Side-chain replacements in a nanobody designed against a PIN family toxin

The target was a putative toxin-antitoxin system toxin component of the PIN family.

Target sequence: MKVVLDTNTLVSATIAKGNEFELLRKARNNEFELILSLGILDEFEDVISRKRFGYGKESINRAVDAIIGIAEIVEPTEKIDVIKEDPDDNKILECALCGKVDYIVSGDHHLFDLEEYMGIKIVRTRKMLEILEKD

Starting nanobody, numbered sequentially along the chain: QVQLVESGGGLVQAGGSLRLSCTASGYGDSIPLMAWYRQAPGKERELVAAIAYLLPTNYADSVKGRFTISRDNTKNTVSLQMDSLKPEDTAVYYCNALLFDARTGEEYDFWGQGTQVTVSS

Computed backbone of the complex, before any changes:
């Protein structure tokens, strides 16, 4: 089973212990294949670099490296322009299509309200955990 | 509603130690990023230390090696052990909880009332 996590899910997983952390833990334990792109990782790095978190460059680099160690990194070659309101959300679709994933995990309403894109189902974190527990 | 209650402040001689404690409640199933901030008179509030789950513990350069943040999940308590205190550590110390909304990317801060730490020479 192949899954893309959106940027905010990755951020939540790294700073807090909750459902997003549990998803990342399951990926680390090989309970599913986490698929990401460099574009998603760049956005993740940008968010955790915000001054309010107070991390220096070396700590941020270690966090990014830890995610790279869990995920399979793909390189999308086709641009998608389905979501007009937030172009960064199209990067999630690009990664998911390139990686031929089964699911996208996102709570962003632009992505979530699509429900499905080209056979790829879009679910929230709790639903993804329920799907993984069935298998 | 997130609620944070600090304790442990006071007056101490330079070179001494204090241990601040913050008890957190109301954050539901997700344990948030917890931090200590401080604000000296006439200065901006600044980060002292933060503790997260997968990210490393973070310290301001001015306190590295002297201060230690720790978490006790069984008591829902975050502590700041402050050793080798200096007069420049004099400030009001605030406990902070940061909630990150995975849907919107919005950040929400919750603050304690603050506890005074005074370091005399």
């Amino acid at each position: 089973m192949k899954v893309v996590l959106d940027t905010n899910t990755l951020v939540s997983a790294t700073i807090a212990k909750g459902n997003e952390f549990e998803l990342l833990r399951k990926a680390r334990n090989n309970e599913f294949e986490l698929i990401l792109s460099l574009g998603i990782l760049d956005e993740f790095e940008d968010v955790i670099s915000r001054k309010r978190f107070g991390y220096g460059k070396e700590s941020i680099n270690r966090a990014v490296d830890a995610i790279i160690g869990i995920a399979e990194i793909v390189e999308p070659t086709e641009k998608i322009d389905v979501i007009k309101e937030d172009p960064d959300d199209n990067k999630i679709l690009e990664c998911a299509l390139c990686g031929k994933v089964d699911y996208i995990v996102s709570g962003d309403h632009h992505l979530f309200d699509l429900e499905e894109y080209m056979g790829i189902k879009i679910v929230r974190t709790r639903k993804m955990l329920e799907i993984l527990e069935k298998d | 509603q997130v609620q944070l209650v600090e304790s442990g402040g006071g007056l101490v001689q330079a070179g001494g130690s204090l241990r601040l404690s913050c008890t957190a409640s109301g954050y539901g199933d997700s344990i948030p990023l917890m931090a200590w901030y401080r604000q000296a008179p006439g200065k901006e509030r600044e980060l002292v230390a933060a503790i997260a789950y997968l990210l490393p513990t973070n310290y301001a350069d001015s306190v590295k090696g002297r201060f230690t943040i720790s978490r006790d999940n069984t008591k829902n308590t975050v502590s700041l052990q402050m050793d080798s205190l200096k007069p420049e550590d004099t400030a009001v110390y605030y406990c902070n909880a940061l909630l990150f909304d995975a849907r919107t990317g919005e950040e929400y801060d919750f603050w304690g009332q603050g506890t005074q730490v005074t370091v005399s020479s």

All structures and effects described here were computed, not measured by experiment.

The first step made Ala52Ser + Thr104Glu + Glu107Gln, under which interaction with the target was predicted to be strongly disfavoured. In the parent, the best design so far, Ala52 lay against target Ile15, Thr104 grazed target Asn8, and Glu107 formed salt bridges with target Arg50 and Arg52. The variant could not be placed reliably, so neutralising position 107 was only one possible cause.

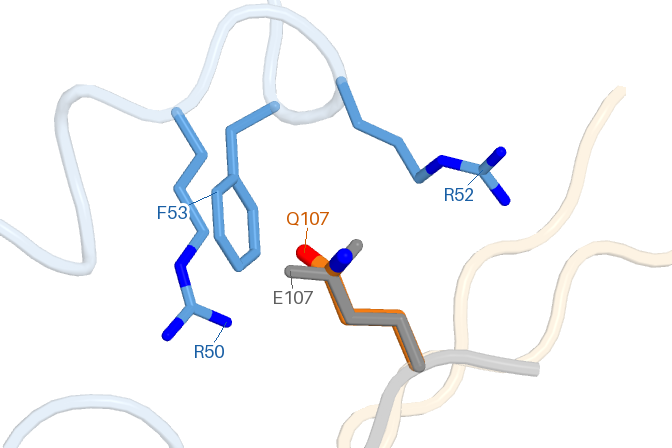
Glu107Gln near target Arg50, Arg52 and Phe53, with the old side chain gray, the new one orange and target residues blue. Only one of the repeated predictions is pictured each time, with dashes for its possible hydrogen bonds; the text follows the consensus of the predictions, so the two can differ.

The Pro56Leu + Leu98Tyr variant was predicted to be a much weaker binder than the parent. Binder Pro56 in CDR2 had rested on target Tyr55 and Ser59, and Leu98 in CDR3 on target Arg52 and Phe53. No dependable complex emerged; losing proline's rigidity or adding tyrosine's bulk may have spoiled the fit.

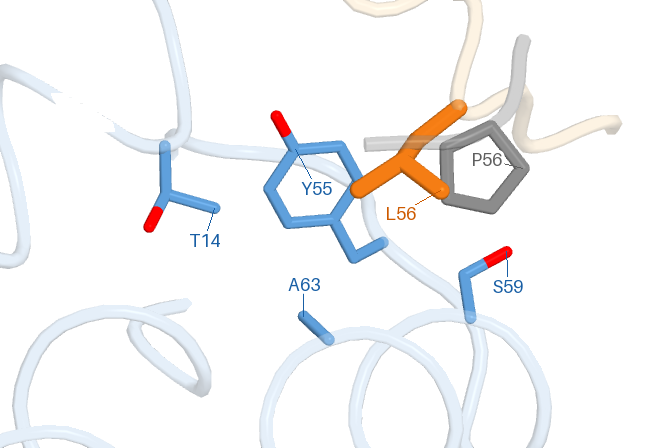
Pro56Leu beside target Thr14, Tyr55, Ser59 and Ala63.

Next, Ser30Val + Leu54Met + Phe100Leu sharply lowered predicted binding. Binder Ser30 had been peripheral, but Leu54 had nestled against target Thr14, Phe21 and Leu24, and Phe100 had covered a patch including target Val11, Ile15 and Val47. Reshaping either hydrophobic contact could have been costly, although the variant gave no trustworthy structure to examine.

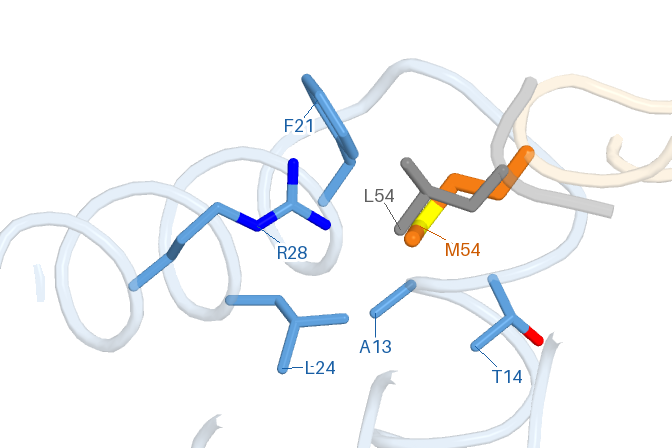
Leu54Met near target Thr14, Phe21 and Leu24.

Under Thr57Ile, the modelled interaction was essentially unaffected. Neither side chain kept a steady contact with the target, and extra packing elsewhere, such as binder Leu33 against target Tyr55, brought no clear benefit. The starting design remained the parent.

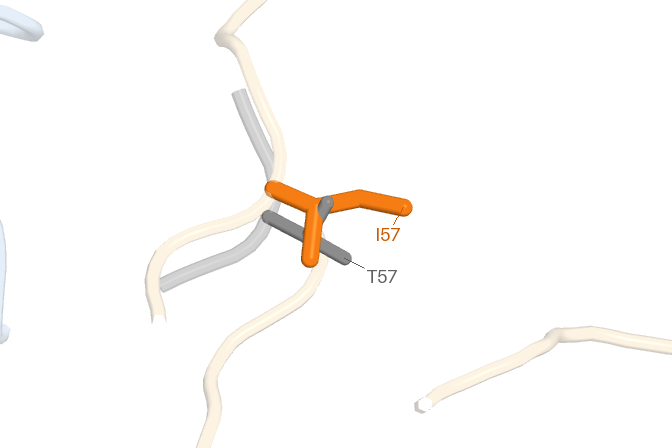
Thr57Ile, with no target residue close enough to be drawn.

The Phe100Tyr + Arg103Ala variant was predicted to be a stronger binder than the parent, and took its place. Binder Tyr100 preserved the ring's packing and added a hydrogen bond to target Asn8. Ala103 still touched target Gly107 but no longer held a positive charge near target Arg124. Either the new bond or relief of repulsion could have helped.

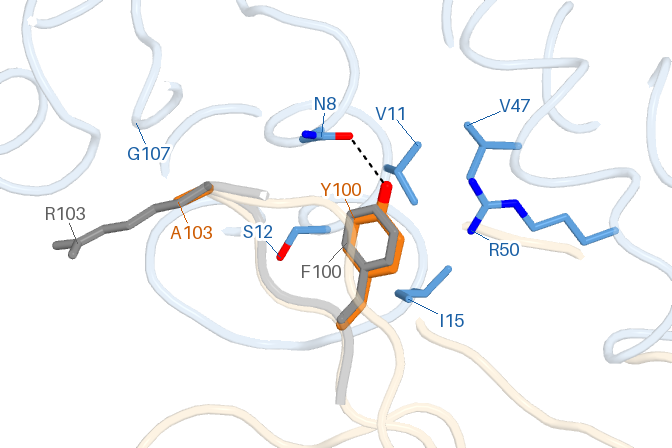
Phe100Tyr + Arg103Ala among target Asn8, Val11, Ser12, Ile15 and Gly107.

Glu107Trp then raised predicted binding and was carried forward. It traded salt bridges with target Arg50 and Arg52 for a hydrogen bond to target Asn8 and packing on Asn8, Val11, Ser12 and Ile15. An indole, broad and nonpolar but able to donate a hydrogen bond, plausibly suited this mixed helical surface. Binder Tyr100 gave up its bond to target Asn8 and its contacts with Val11 and Ile15, and now met target Glu20. Backbone hydrogen bonds also appeared between binder Tyr53 and target Ile15, and between binder Ala103 and target Arg124.

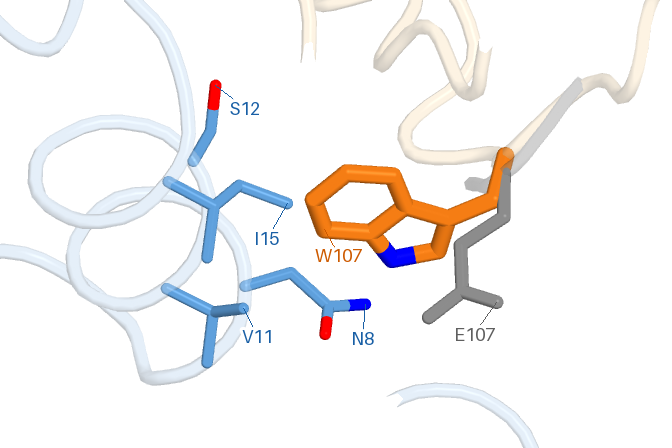
Glu107Trp, with the old binder laid onto the new pose, beside target Asn8, Val11, Ser12 and Ile15.

Under Ala102Pro, interaction was predicted to be disfavoured. Both residues merely brushed the target around Glu20 and Thr125, but binder Leu55, in another loop, lost its backbone hydrogen bond and packing with target Thr14. The local contacts did not explain that distant loss.

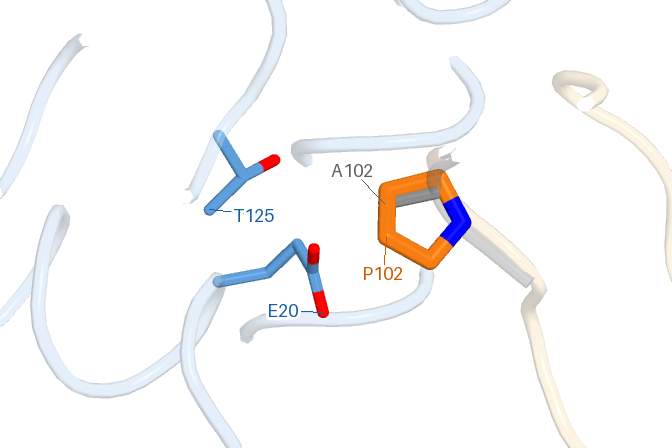
Ala102Pro near target Glu20 and Thr125.

The Tyr100Phe variant was computed to be a much weaker binder than the parent. Without its hydroxyl, the ring left target Glu20 and returned to target Val11, where binder Trp107 also lay. Tyrosine may have suited the polar edge of this patch better once tryptophan occupied the middle.

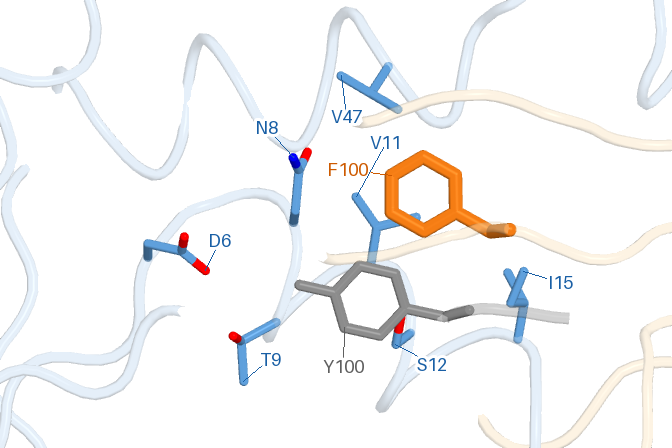
Tyr100Phe near target Asn8, Val11, Ser12 and Ile15.

In the next step, Leu54Pro + Tyr100Arg + Thr104Leu greatly lowered predicted binding and left the binder's position uncertain. Binder Leu54 had shared a backbone hydrogen bond with target Thr14, which proline, lacking an amide hydrogen, might have disrupted. Arginine also removed the ring that lay on target Asn8, Ser12 and Glu20, while Thr104 had hardly reached the target. No single replacement could be blamed.

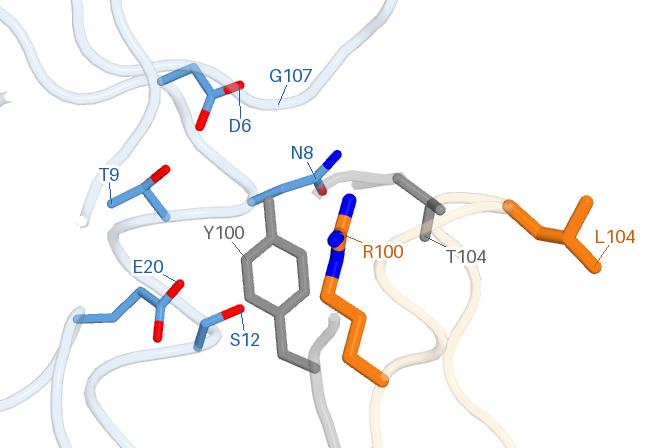
Tyr100Arg + Thr104Leu near target Asn8, Ser12, Glu20 and Gly107.

Under Leu33Ile + Ala103Ser, the computed interaction was strongly disfavoured, with no credible bound arrangement. Binder Leu33 had spanned target Ile15 and Phe53, and the Ala103 backbone had bonded to target Arg124. Isoleucine branches closer to the backbone and may have fitted poorly, but its effect was not separated from serine's.

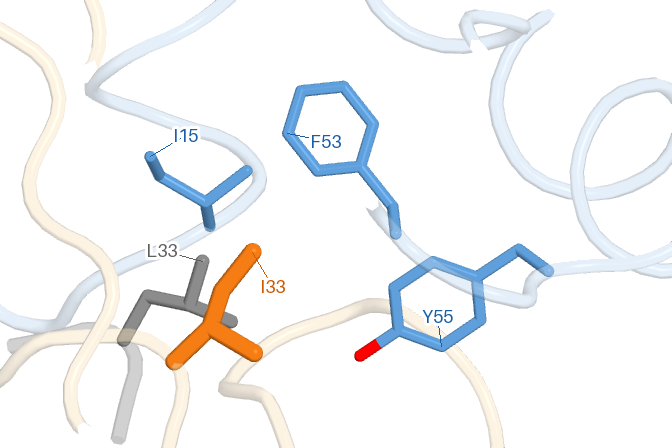
Leu33Ile beside target Ile15, Phe53 and Tyr55.

The Ile31Glu + Asn58Thr + Ala102Pro variant was predicted to bind more strongly than the parent, and all three replacements were kept. Glu31 in CDR1 retained the backbone bond and packing with target Lys17 and added a salt bridge to it. Thr58 bonded to the backbone of target Phe53, as asparagine had, but packed against target Gly54 instead of bonding to it. Pro102 stayed marginal, while binder Asn96 gained a hydrogen bond to target Arg52. Since Ala102Pro alone had been unfavourable, the gain probably involved one or both of its companions.

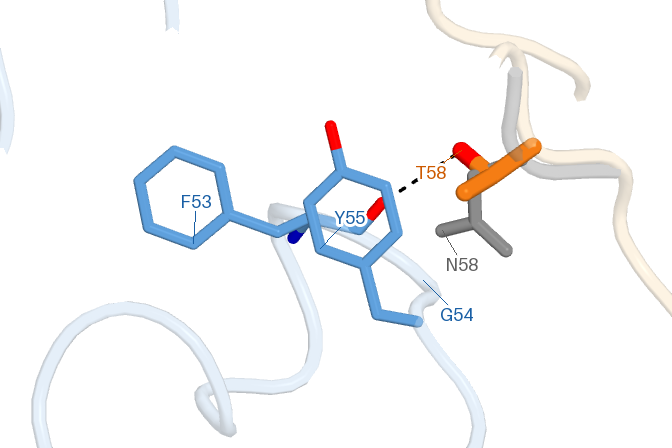
Asn58Thr beside target Phe53, Gly54 and Tyr55.

On this parent, Pro102Thr lowered predicted binding. Threonine made a backbone hydrogen bond to target Arg124, but binder Asn96 lost its bond to target Arg52 and binder Tyr100 left target Glu20. Proline may have helped shape CDR3 in this setting, though it had not helped the earlier parent.

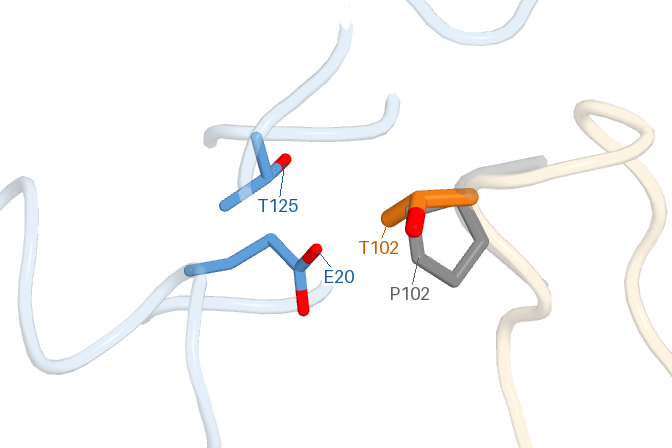
Pro102Thr near target Glu20 and Thr125.

Under Asp109Gln, interaction was predicted to be strongly disfavoured. Aspartate had formed a salt bridge with target Arg52, which neutral glutamine scarcely touched. Binder Pro56 and Thr58 also lost their hydrogen bonds to target Tyr55 and Phe53 respectively, suggesting that the charge pair helped seat this whole side of the interface.

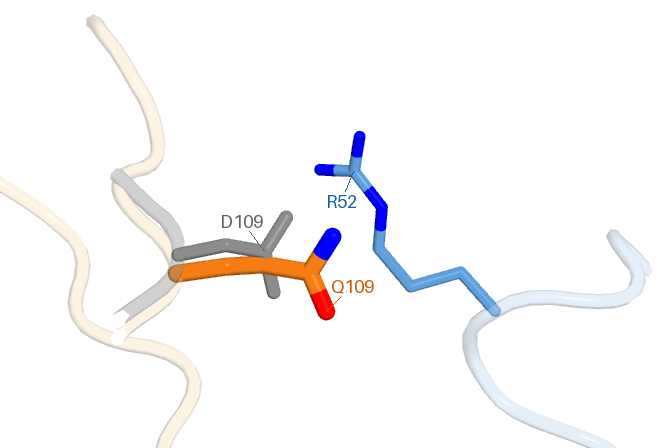
Asp109Gln beside target Arg52.

The Tyr53Phe + Tyr100His + Pro102Thr variant was modelled as a much weaker binder than the parent. His100 and Thr102 both hydrogen-bonded to target Ser12, but Phe53 of the binder lacked tyrosine's backbone bond to target Ile15. The links from binder Glu31, Asn96 and Ala103 to target Lys17, Arg52 and Arg124 also suffered, the first losing its salt bridge and the others their hydrogen bonds. New local bonds apparently could not repay such widespread losses.

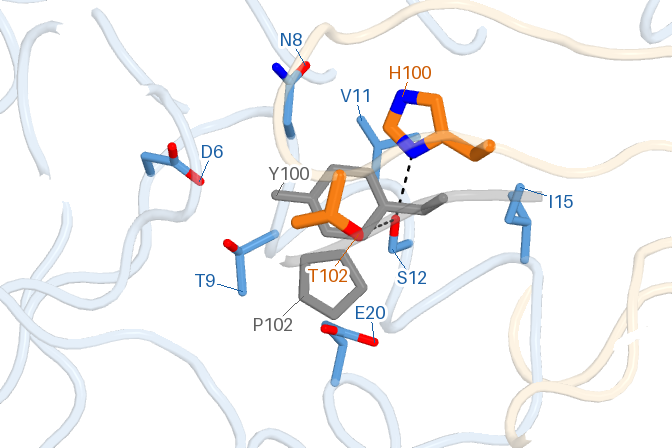
Tyr100His + Pro102Thr near target Asn8, Thr9, Val11, Ser12 and Ile15.

Thr58Tyr markedly lowered predicted binding. Tyrosine still touched target Gly54 but lost the hydrogen bond to the target's Phe53 backbone and the packing on its Tyr55. Binder Leu55 also lost its backbone bond to target Thr14. The ring was probably too large for a site where both asparagine and threonine had bonded to the target's main chain.

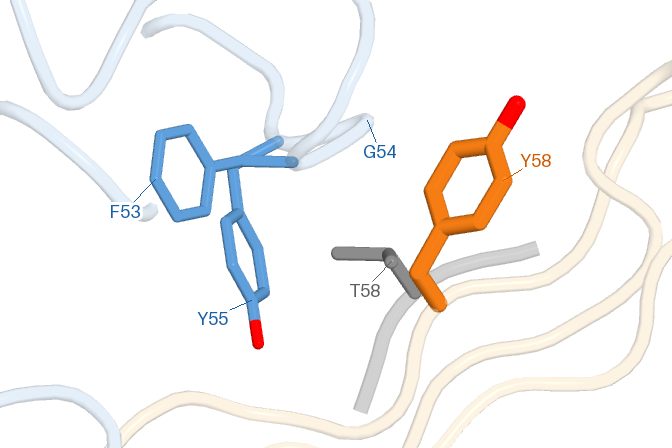
Thr58Tyr beside target Phe53, Gly54 and Tyr55.

Under Thr57Ile + Asp109Gln, the modelled interaction was strongly disfavoured. Position 57 again made no lasting contact, and the salt bridge to target Arg52 disappeared. A new one between binder Asp29 and target Arg126 did not compensate. Given the earlier single replacements, Asp109Gln was the likely cause.

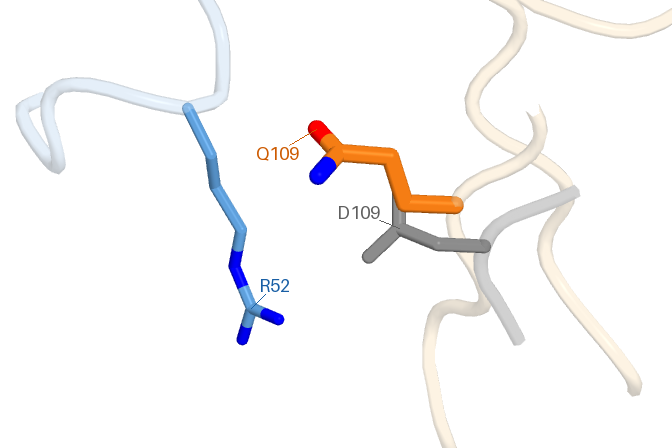
Asp109Gln with target Arg52.

The Leu98Asp + Thr104His variant was predicted to be a far weaker binder than the parent. Asp98 gained a salt bridge with target Arg52 at the cost of leucine's packing on that residue and target Phe53, while His104 stayed peripheral. Binder Leu55 and Pro56 lost backbone hydrogen bonds as well. The result suggested, without isolating it, that nonpolar contact mattered more than charge at position 98.

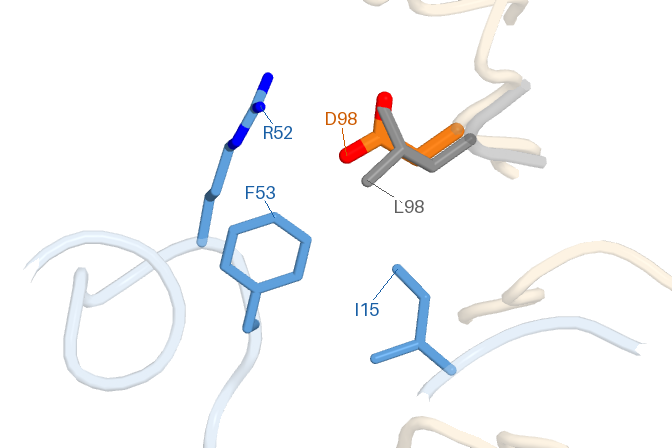
Leu98Asp near target Ile15, Arg52 and Phe53.

Thr104Tyr kept predicted binding about steady, and the parent was retained. Like threonine, tyrosine only skimmed target Gly107, Asp108 and His109, so the larger ring apparently found nothing more to hold.

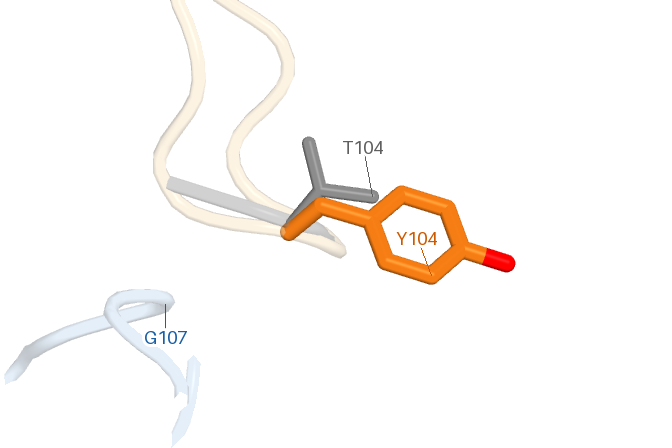
Thr104Tyr near target Gly107.

The best design overall carried Ile31Glu + Asn58Thr + Phe100Tyr + Ala102Pro + Arg103Ala + Glu107Trp. It was predicted to bind far better than the starting nanobody, with a confidently modelled interface.

Final sequence: QVQLVESGGGLVQAGGSLRLSCTASGYGDSEPLMAWYRQAPGKERELVAAIAYLLPTTYADSVKGRFTISRDNTKNTVSLQMDSLKPEDTAVYYCNALLYDPATGEWYDFWGQGTQVTVSS

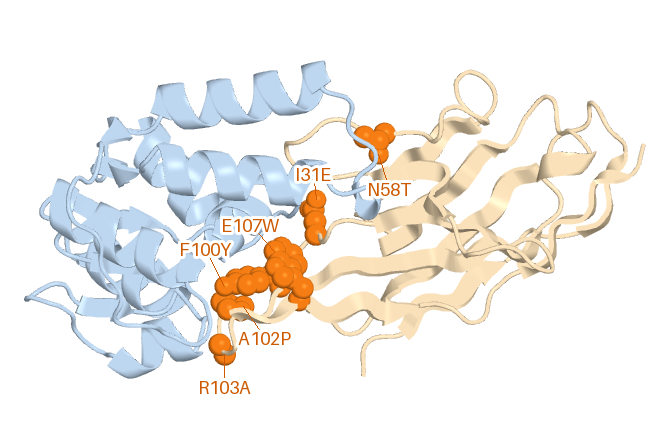
The whole final complex, with the target pale blue, the binder pale orange and side chains that differ from the start as orange spheres.

Against this target, the predictions favoured tryptophan at binder position 107, covering target Asn8, Val11, Ser12 and Ile15, with tyrosine beside it at 100. They favoured aspartate at 109 to pair with target Arg52, and a compact polar residue at 58 to reach the backbone of target Phe53. Glutamate at 31, facing target Lys17, and a small neutral residue at 103, near target Arg124, belonged to improved designs but were not tested alone. The best design also kept leucines at 33 and 98 against target Phe53, and backbone hydrogen bonds from binder residues 53 to 55 to target Thr14 and Ile15.

The predictions argued against neutralising position 109, placing a bulky ring at 58, or removing the hydroxyl at 100 once Trp107 was present. Combined replacements also cautioned, less directly, against disturbing the leucines at 33, 54 and 98. Single replacements at 57 and 104 made little difference, and the value of proline at 102 appeared to depend on the rest of the binder.